Biochemist: The target is a thioester dehydrase family protein from Gammaproteobacteria.

Target sequence: MLPLPPVLERRLDGDALILTLDMVPELAHFQGHFPGNPILPGVAQLDWAARFGAAHFGLSLACKRLEGVKFQALVLPGQVLTLTLCYDAAKGRLHFHFASPRGVHSSGKLALAREAA

Starting minibinder: SVEEKVEKVIEKIKRFVKENGIEVLVDEEKNTVSFRFEPKNLPEFFRRFLRIAGKIARMSEEVIELLKKRIKRELGLENPPAHVQILMFFGIPP

Modelled complex:
Amino acid sequence: MLPLPPVLERRLDGDALILTLDMVPELAHFQGHFPGNPILPGVAQLDWAARFGAAHFGLSLACKRLEGVKFQALVLPGQVLTLTLCYDAAKGRLHFHFASPRGVHSSGKLALAREAA
Amino acid sequence: SVEEKVEKVIEKIKRFVKENGIEVLVDEEKNTVSFRFEPKNLPEFFRRFLRIAGKIARMSEEVIELLKKRIKRELGLENPPAHVQILMFFGIPP
């Protein structure tokens, strides 16, 4: 039972981090959710965006706010998602965007500050 | 009973929504629905939410269908796009 999706590819596009993620059925968030109809909860998408973004950009998870969060398409086992992460240092916002060839799955912003150096 | 199970979960959801300042924002002109959250601690927010989602996932189809009706009615989400957004957030099949 996996807590995080396998990262199939990691690349940088300017200041953006782009991750290709495998929605393997063994992910903990698909187990028992729901028998015969497994769907990735939107909260798992937020959790992963926060974890990957904070690790890459050196951010504190002491978040004050999440804004503009939208869930536009279901995430199912077997899909391959592209997670795009950008950090707007001027506003202190981590932007996330999950997409696949089917379209946009979710997007939003997390108010996260940089860890003190 | 089914009603008692639904009541317990609805109360957990309402308490979670209140404690984390969860707001559903509807923009009818742009035909968009979005969420705003003010959690005190992100890891704690995710753990608590996943615990609630896990309880929902173990419920019978009958309980889940009644829960969907209660979410639609009680979280002030009379707009169908907003209703679907909430279900997707919790991972509940529409």

Structural biologist: The structures and every change in binding are computational predictions, unconfirmed by measurement.

Biochemist: What does the first trial, Phe37Ala/Val84Lys in the binder, do?

Structural biologist: Predicted affinity increases, making this the reference. Ala37, on the binder's second strand, gives up target Leu46 and Val69 but keeps its backbone hydrogen bond to target Leu66, which binder Phe45 now reaches. Position 84 has no steady target contact before or after.

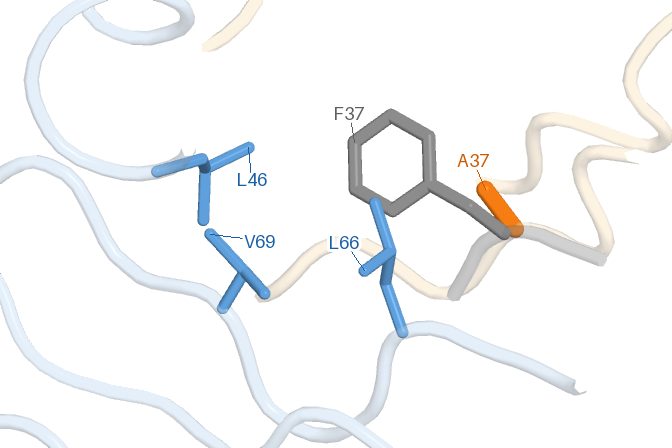
Phe37Ala, with the old side chain gray, the new one orange, and target Leu46, Leu66 and Val69 blue. Dashes in these pictures mark polar contacts in a single prediction; some don't hold up in repeat predictions, and the text doesn't count them.

Biochemist: Building on that, what about Pro39Trp/Gly91Leu?

Structural biologist: It is a poorer predicted binder. Loop position 39 loses target Leu66, the binder shifts, and its strand pairs differently with the target. Position 91 stays peripheral. Either loop may resist the added bulk.

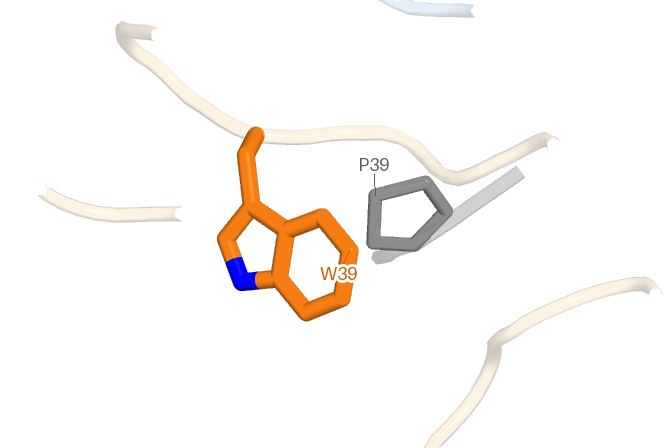
Pro39Trp, with the old binder laid onto the new pose.

Biochemist: And Gln85Phe/Phe90Met, in the fourth helix?

Structural biologist: Predicted affinity is about unchanged, so the reference stays. Position 85 trades a hydrogen bond to target Phe71's backbone for wider contact along target Val69 to Phe71, perhaps an even exchange. Met90 only grazes the target.

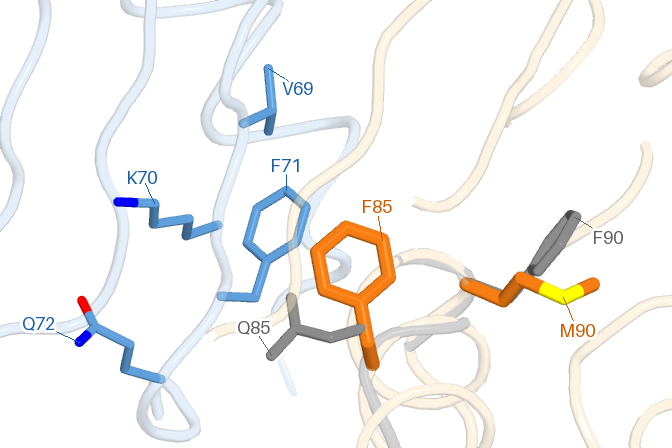
Gln85Phe/Phe90Met with target Val69, Lys70, Phe71 and Gln72.

Biochemist: How does Phe35Ile/Phe46Leu fare?

Structural biologist: It is a far better predicted binder and becomes the reference. Ile35, whose branched shape suits a strand, keeps the backbone bonds to target Gly68 and Val69. In the second helix, binder Leu46 releases target Val43 but retains target Leu46 and Asp47, while binder Leu50 gains target Ala44 and Asp47. Smaller side chains may seat the helix better, though neither swap is tested alone.

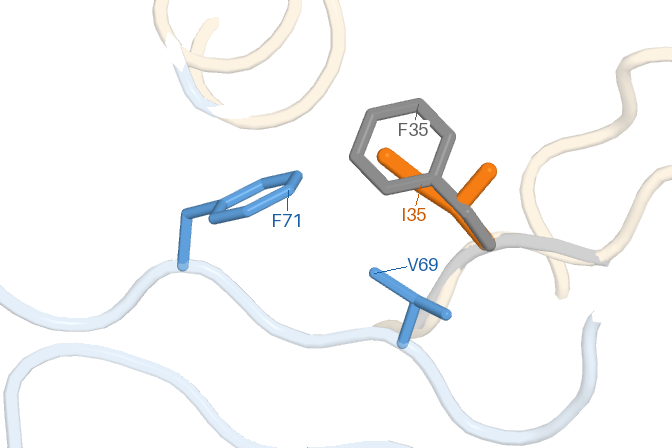
Phe35Ile beside target Val69 and Phe71.

Biochemist: What about Leu42Val/Ile56Asn, in that second helix?

Structural biologist: Predicted affinity decreases sharply. Leu42 lies against target Leu61 and Cys63; Val42 also meets target Asp47 and Ala50, while binder Leu46 and Leu50 lose hydrophobic contacts. Position 56 has no steady partner either way. Both newcomers favor helices less, which may contribute.

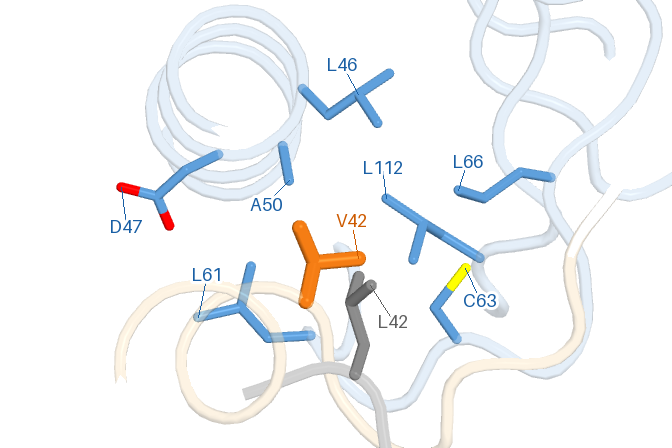
Leu42Val among target Asp47, Ala50, Leu61 and Cys63.

Biochemist: And Ala37Lys alone?

Structural biologist: That gives a poorer predicted binder. The backbone bond to target Leu66 disappears and the binder shifts. A long, charged side chain probably fits badly against this hydrophobic patch.

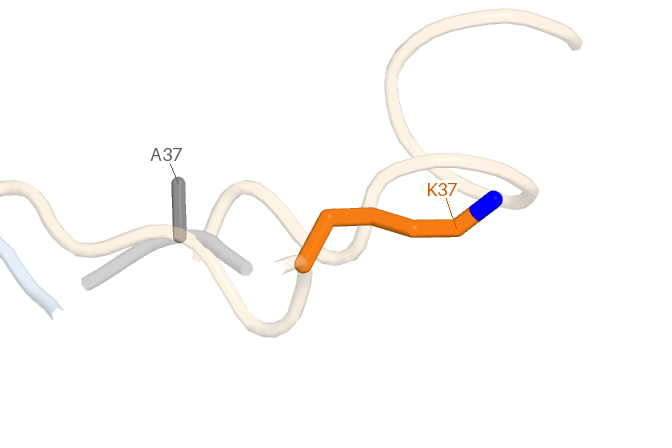
Ala37Lys, with the old binder superimposed on the new pose.

Biochemist: What happens with Pro39Glu/Ala53Met?

Structural biologist: Predicted affinity decreases greatly. Glu39 exchanges contact with target Leu66 for a backbone bond to target Lys64, and helix position 53 moves from target Pro41 to His33. Binder Leu42 loses both its partners, suggesting a less well seated helix.

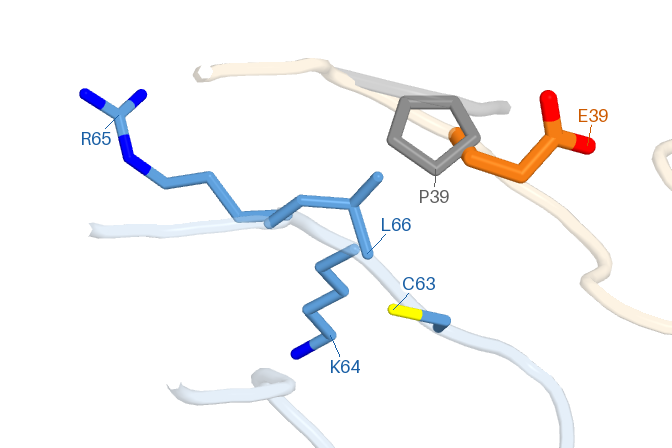
Pro39Glu near target Cys63, Lys64, Arg65 and Leu66.

Biochemist: What does Ala37Phe do?

Structural biologist: It makes a far poorer predicted binder. Phenylalanine regains target Leu46 and keeps the backbone bond, but binder Phe45 loses target Leu66. This isolates alanine's advantage, which may lie in leaving room for Phe45.

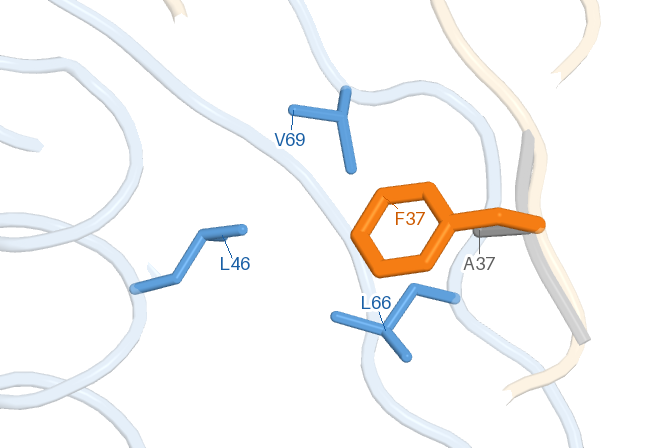
Ala37Phe with target Leu46, Leu66 and Val69.

Biochemist: How about Pro39Trp/Gly91Ile?

Structural biologist: Predicted affinity decreases steeply. In the reference, Pro39 touches target Leu66 and Gly91 skims the surface. The variant cannot be placed reliably, so its contacts offer no explanation.

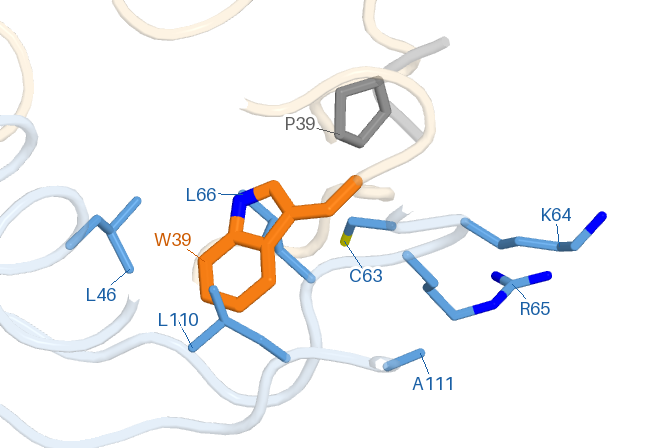
Pro39Trp laid onto the earlier design's pose, near target Cys63, Lys64, Arg65 and Leu66.

Biochemist: And the single swap Phe90Val?

Structural biologist: It is a much poorer predicted binder. Either residue only brushes target Pro41, so the contacts don't explain it. A larger side chain may support the binder's own fold, consistent with methionine being tolerated earlier.

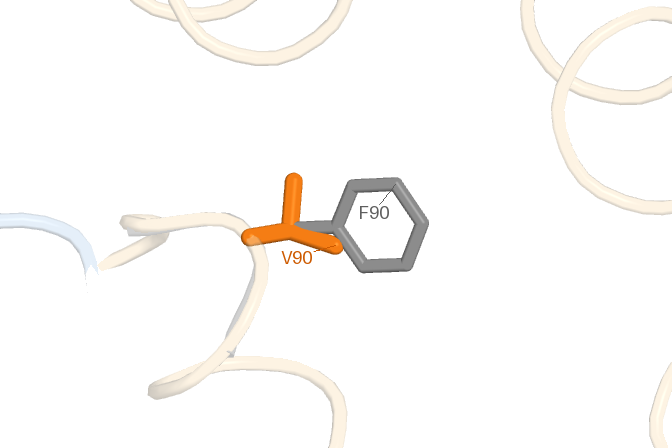
Phe90Val in the binder.

Biochemist: What about Ser34Asp, on the strand?

Structural biologist: Predicted affinity holds about level. Aspartate meets target Gly68 and Lys70 as serine does, with no evident benefit from the opposite charges.

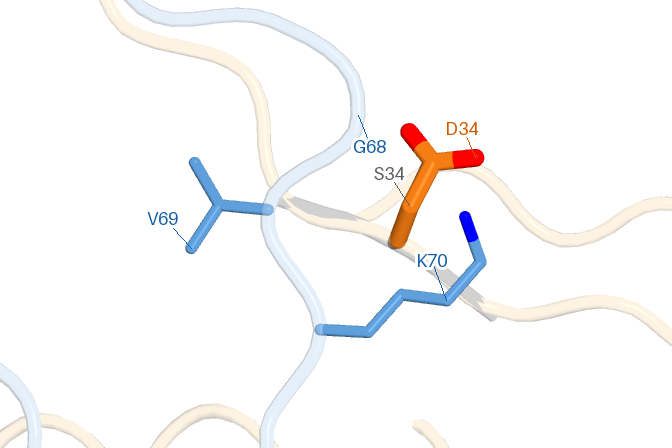
Ser34Asp alongside target Gly68, Val69 and Lys70.

Biochemist: And Ile35Asn/Pro93Ile?

Structural biologist: Predicted affinity decreases markedly. Asn35 adds a hydrogen bond to target Val69's backbone but loses target Phe71. Ile93, in the tail, gains target Phe34, while binder Phe89 loses packing against target Gly42 and Val43. A polar residue at hydrophobic position 35 is a plausible cause.

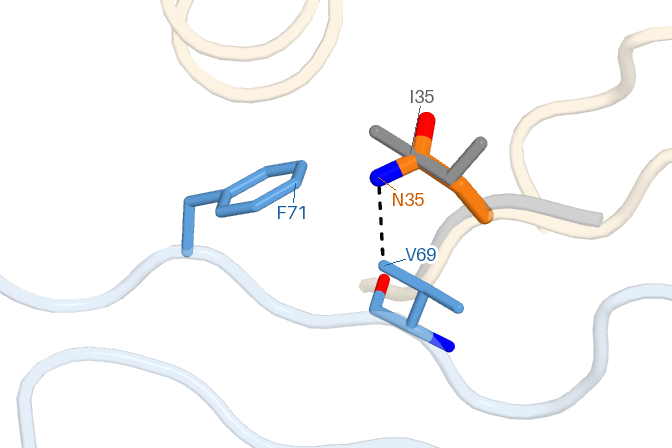
Ile35Asn next to target Val69 and Phe71.

Biochemist: How does Leu50Phe/Arg58Trp compare?

Structural biologist: It is a poorer predicted binder. Phe50 trades target Ala44 for His29, and Trp58 reaches target Gly32, but binder Leu46, Ala53 and Phe89 each lose contact area. The larger rings may crowd the second helix.

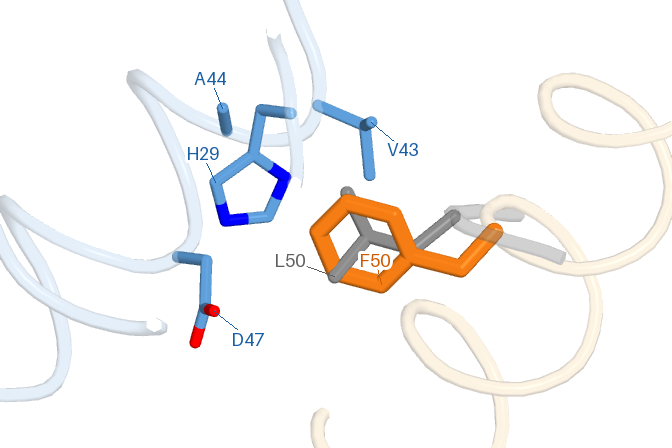
Leu50Phe among target His29, Val43, Ala44 and Asp47.

Biochemist: What comes of Pro39Phe/Ala57Asn?

Structural biologist: Predicted affinity decreases. Phe39 keeps target Leu66 and adds target Cys63 and a backbone bond to Lys64. However, Asn57 loosens from target His33, and binder Leu46 and Leu50 lose contacts, possibly outweighing the loop's gains.

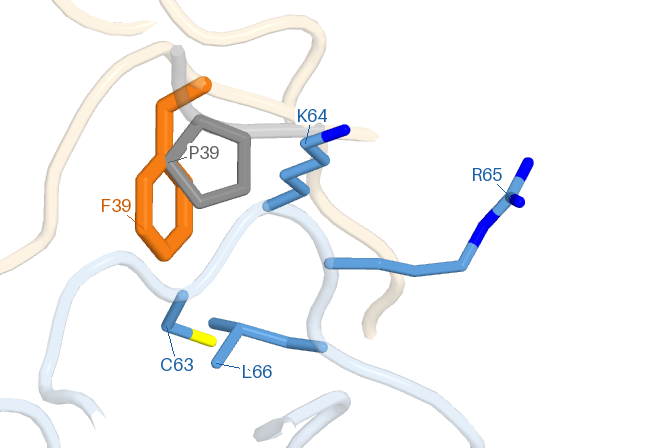
Pro39Phe by target Cys63, Lys64, Arg65 and Leu66.

Biochemist: And Glu38Asp/Met88Glu?

Structural biologist: That is a far poorer predicted binder. Asp38 preserves the salt bridge to target Arg65. Glu88 loses target Ala73 and puts a charge against hydrophobic target Phe71 and Leu74, the likelier problem, though the swaps aren't separated.

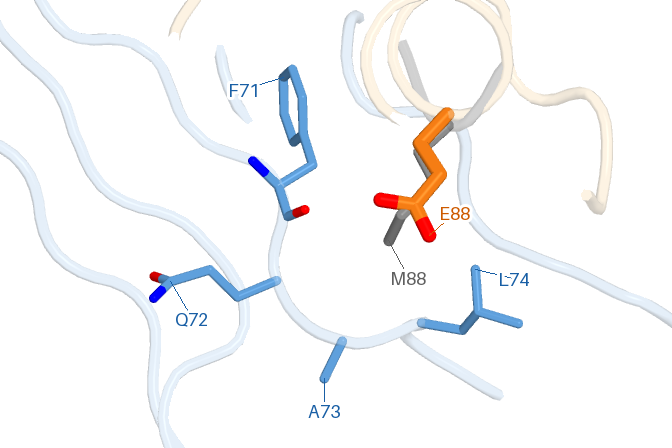
Met88Glu with target Phe71, Gln72, Ala73 and Leu74.

Biochemist: What about Ala37Tyr/Pro94Met?

Structural biologist: Predicted affinity decreases greatly. No trustworthy arrangement emerges, so the new contacts are unknown. Pro94 only skirts target Leu74, whereas bulk replacing Ala37 beside target Leu66 would fit the lysine and phenylalanine results.

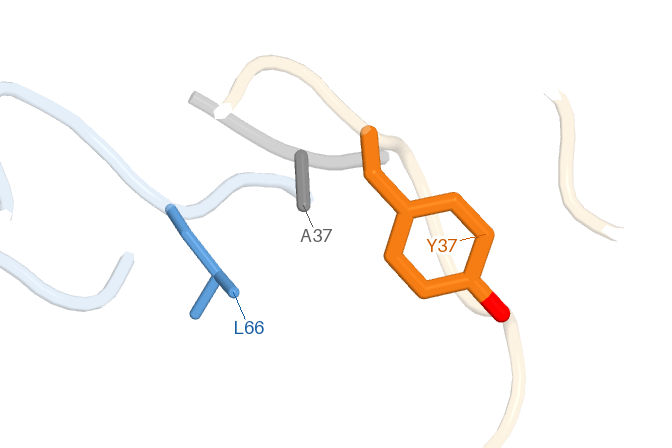
Ala37Tyr near target Leu66.

Biochemist: How does Phe49Gly, in the second helix, fare?

Structural biologist: It is a better predicted binder and the new reference. Removing the ring nearly abolishes this position's contact with target Val43, and glycine usually destabilizes helices. Relief of crowding is possible, but the contacts don't explain the gain.

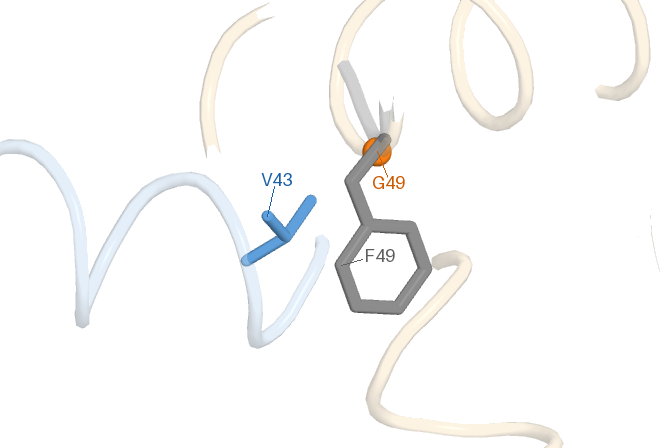
Phe49Gly beside target Val43.

Biochemist: And Leu50Ser/His83Phe?

Structural biologist: Predicted affinity is essentially unchanged. Ser50 gives up target His29, Ala44 and Asp47 and scarcely reaches Val43, while position 83 has no steady partner. Leucine's contacts may be dispensable here, unless Phe83 compensates indirectly.

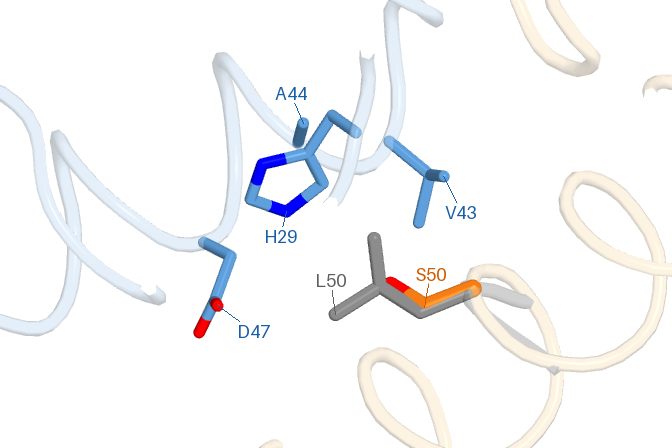
Leu50Ser with target His29, Val43, Ala44 and Asp47.

Biochemist: What does Ser34Trp do?

Structural biologist: It is a comparable predicted binder, so the reference stands. Tryptophan touches the same target Gly68 and Lys70, suggesting a permissive position.

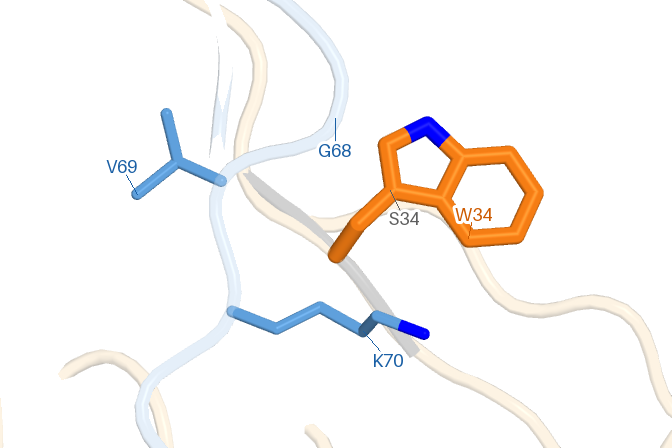
Ser34Trp alongside target Gly68, Val69 and Lys70.

Biochemist: Which design ranks highest overall?

Structural biologist: The one carrying Phe35Ile/Phe37Ala/Phe46Leu/Phe49Gly/Val84Lys, a far better predicted binder than the start.

Its sequence: SVEEKVEKVIEKIKRFVKENGIEVLVDEEKNTVSIRAEPKNLPEFLRRGLRIAGKIARMSEEVIELLKKRIKRELGLENPPAHKQILMFFGIPP

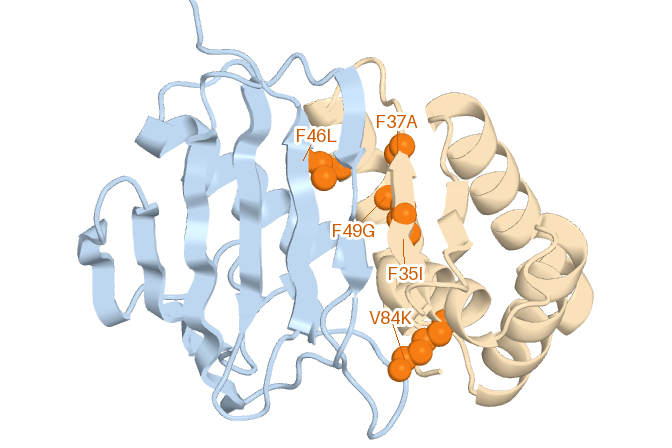
The final complex, with the target pale blue, the binder pale orange and side chains differing from the start as orange spheres.

Biochemist: So what does this target want from a binder?

Structural biologist: The predictions favor a strand that hydrogen-bonds to the backbone of target Leu66 and Val69, with hydrophobic isoleucine at binder position 35 and small alanine at 37, followed by a loop retaining Pro39. In the second helix, they favor leucines at 42 and 46, against target Leu61, Cys63 and Leu46, and glycine over phenylalanine at 49. In the fourth, hydrophobic Met88 and Phe89 cover target Phe71 while their backbones bond around target Gly42.

Binder position 34 accepts varied side chains. The predictions argue against large residues at 37 and valine at 90 and, less certainly because those swaps come paired, against polarity at 35, charge at 88 and replacing Pro39. Throughout, they favor side chains that fit with their neighbors over ones that merely touch more of the target.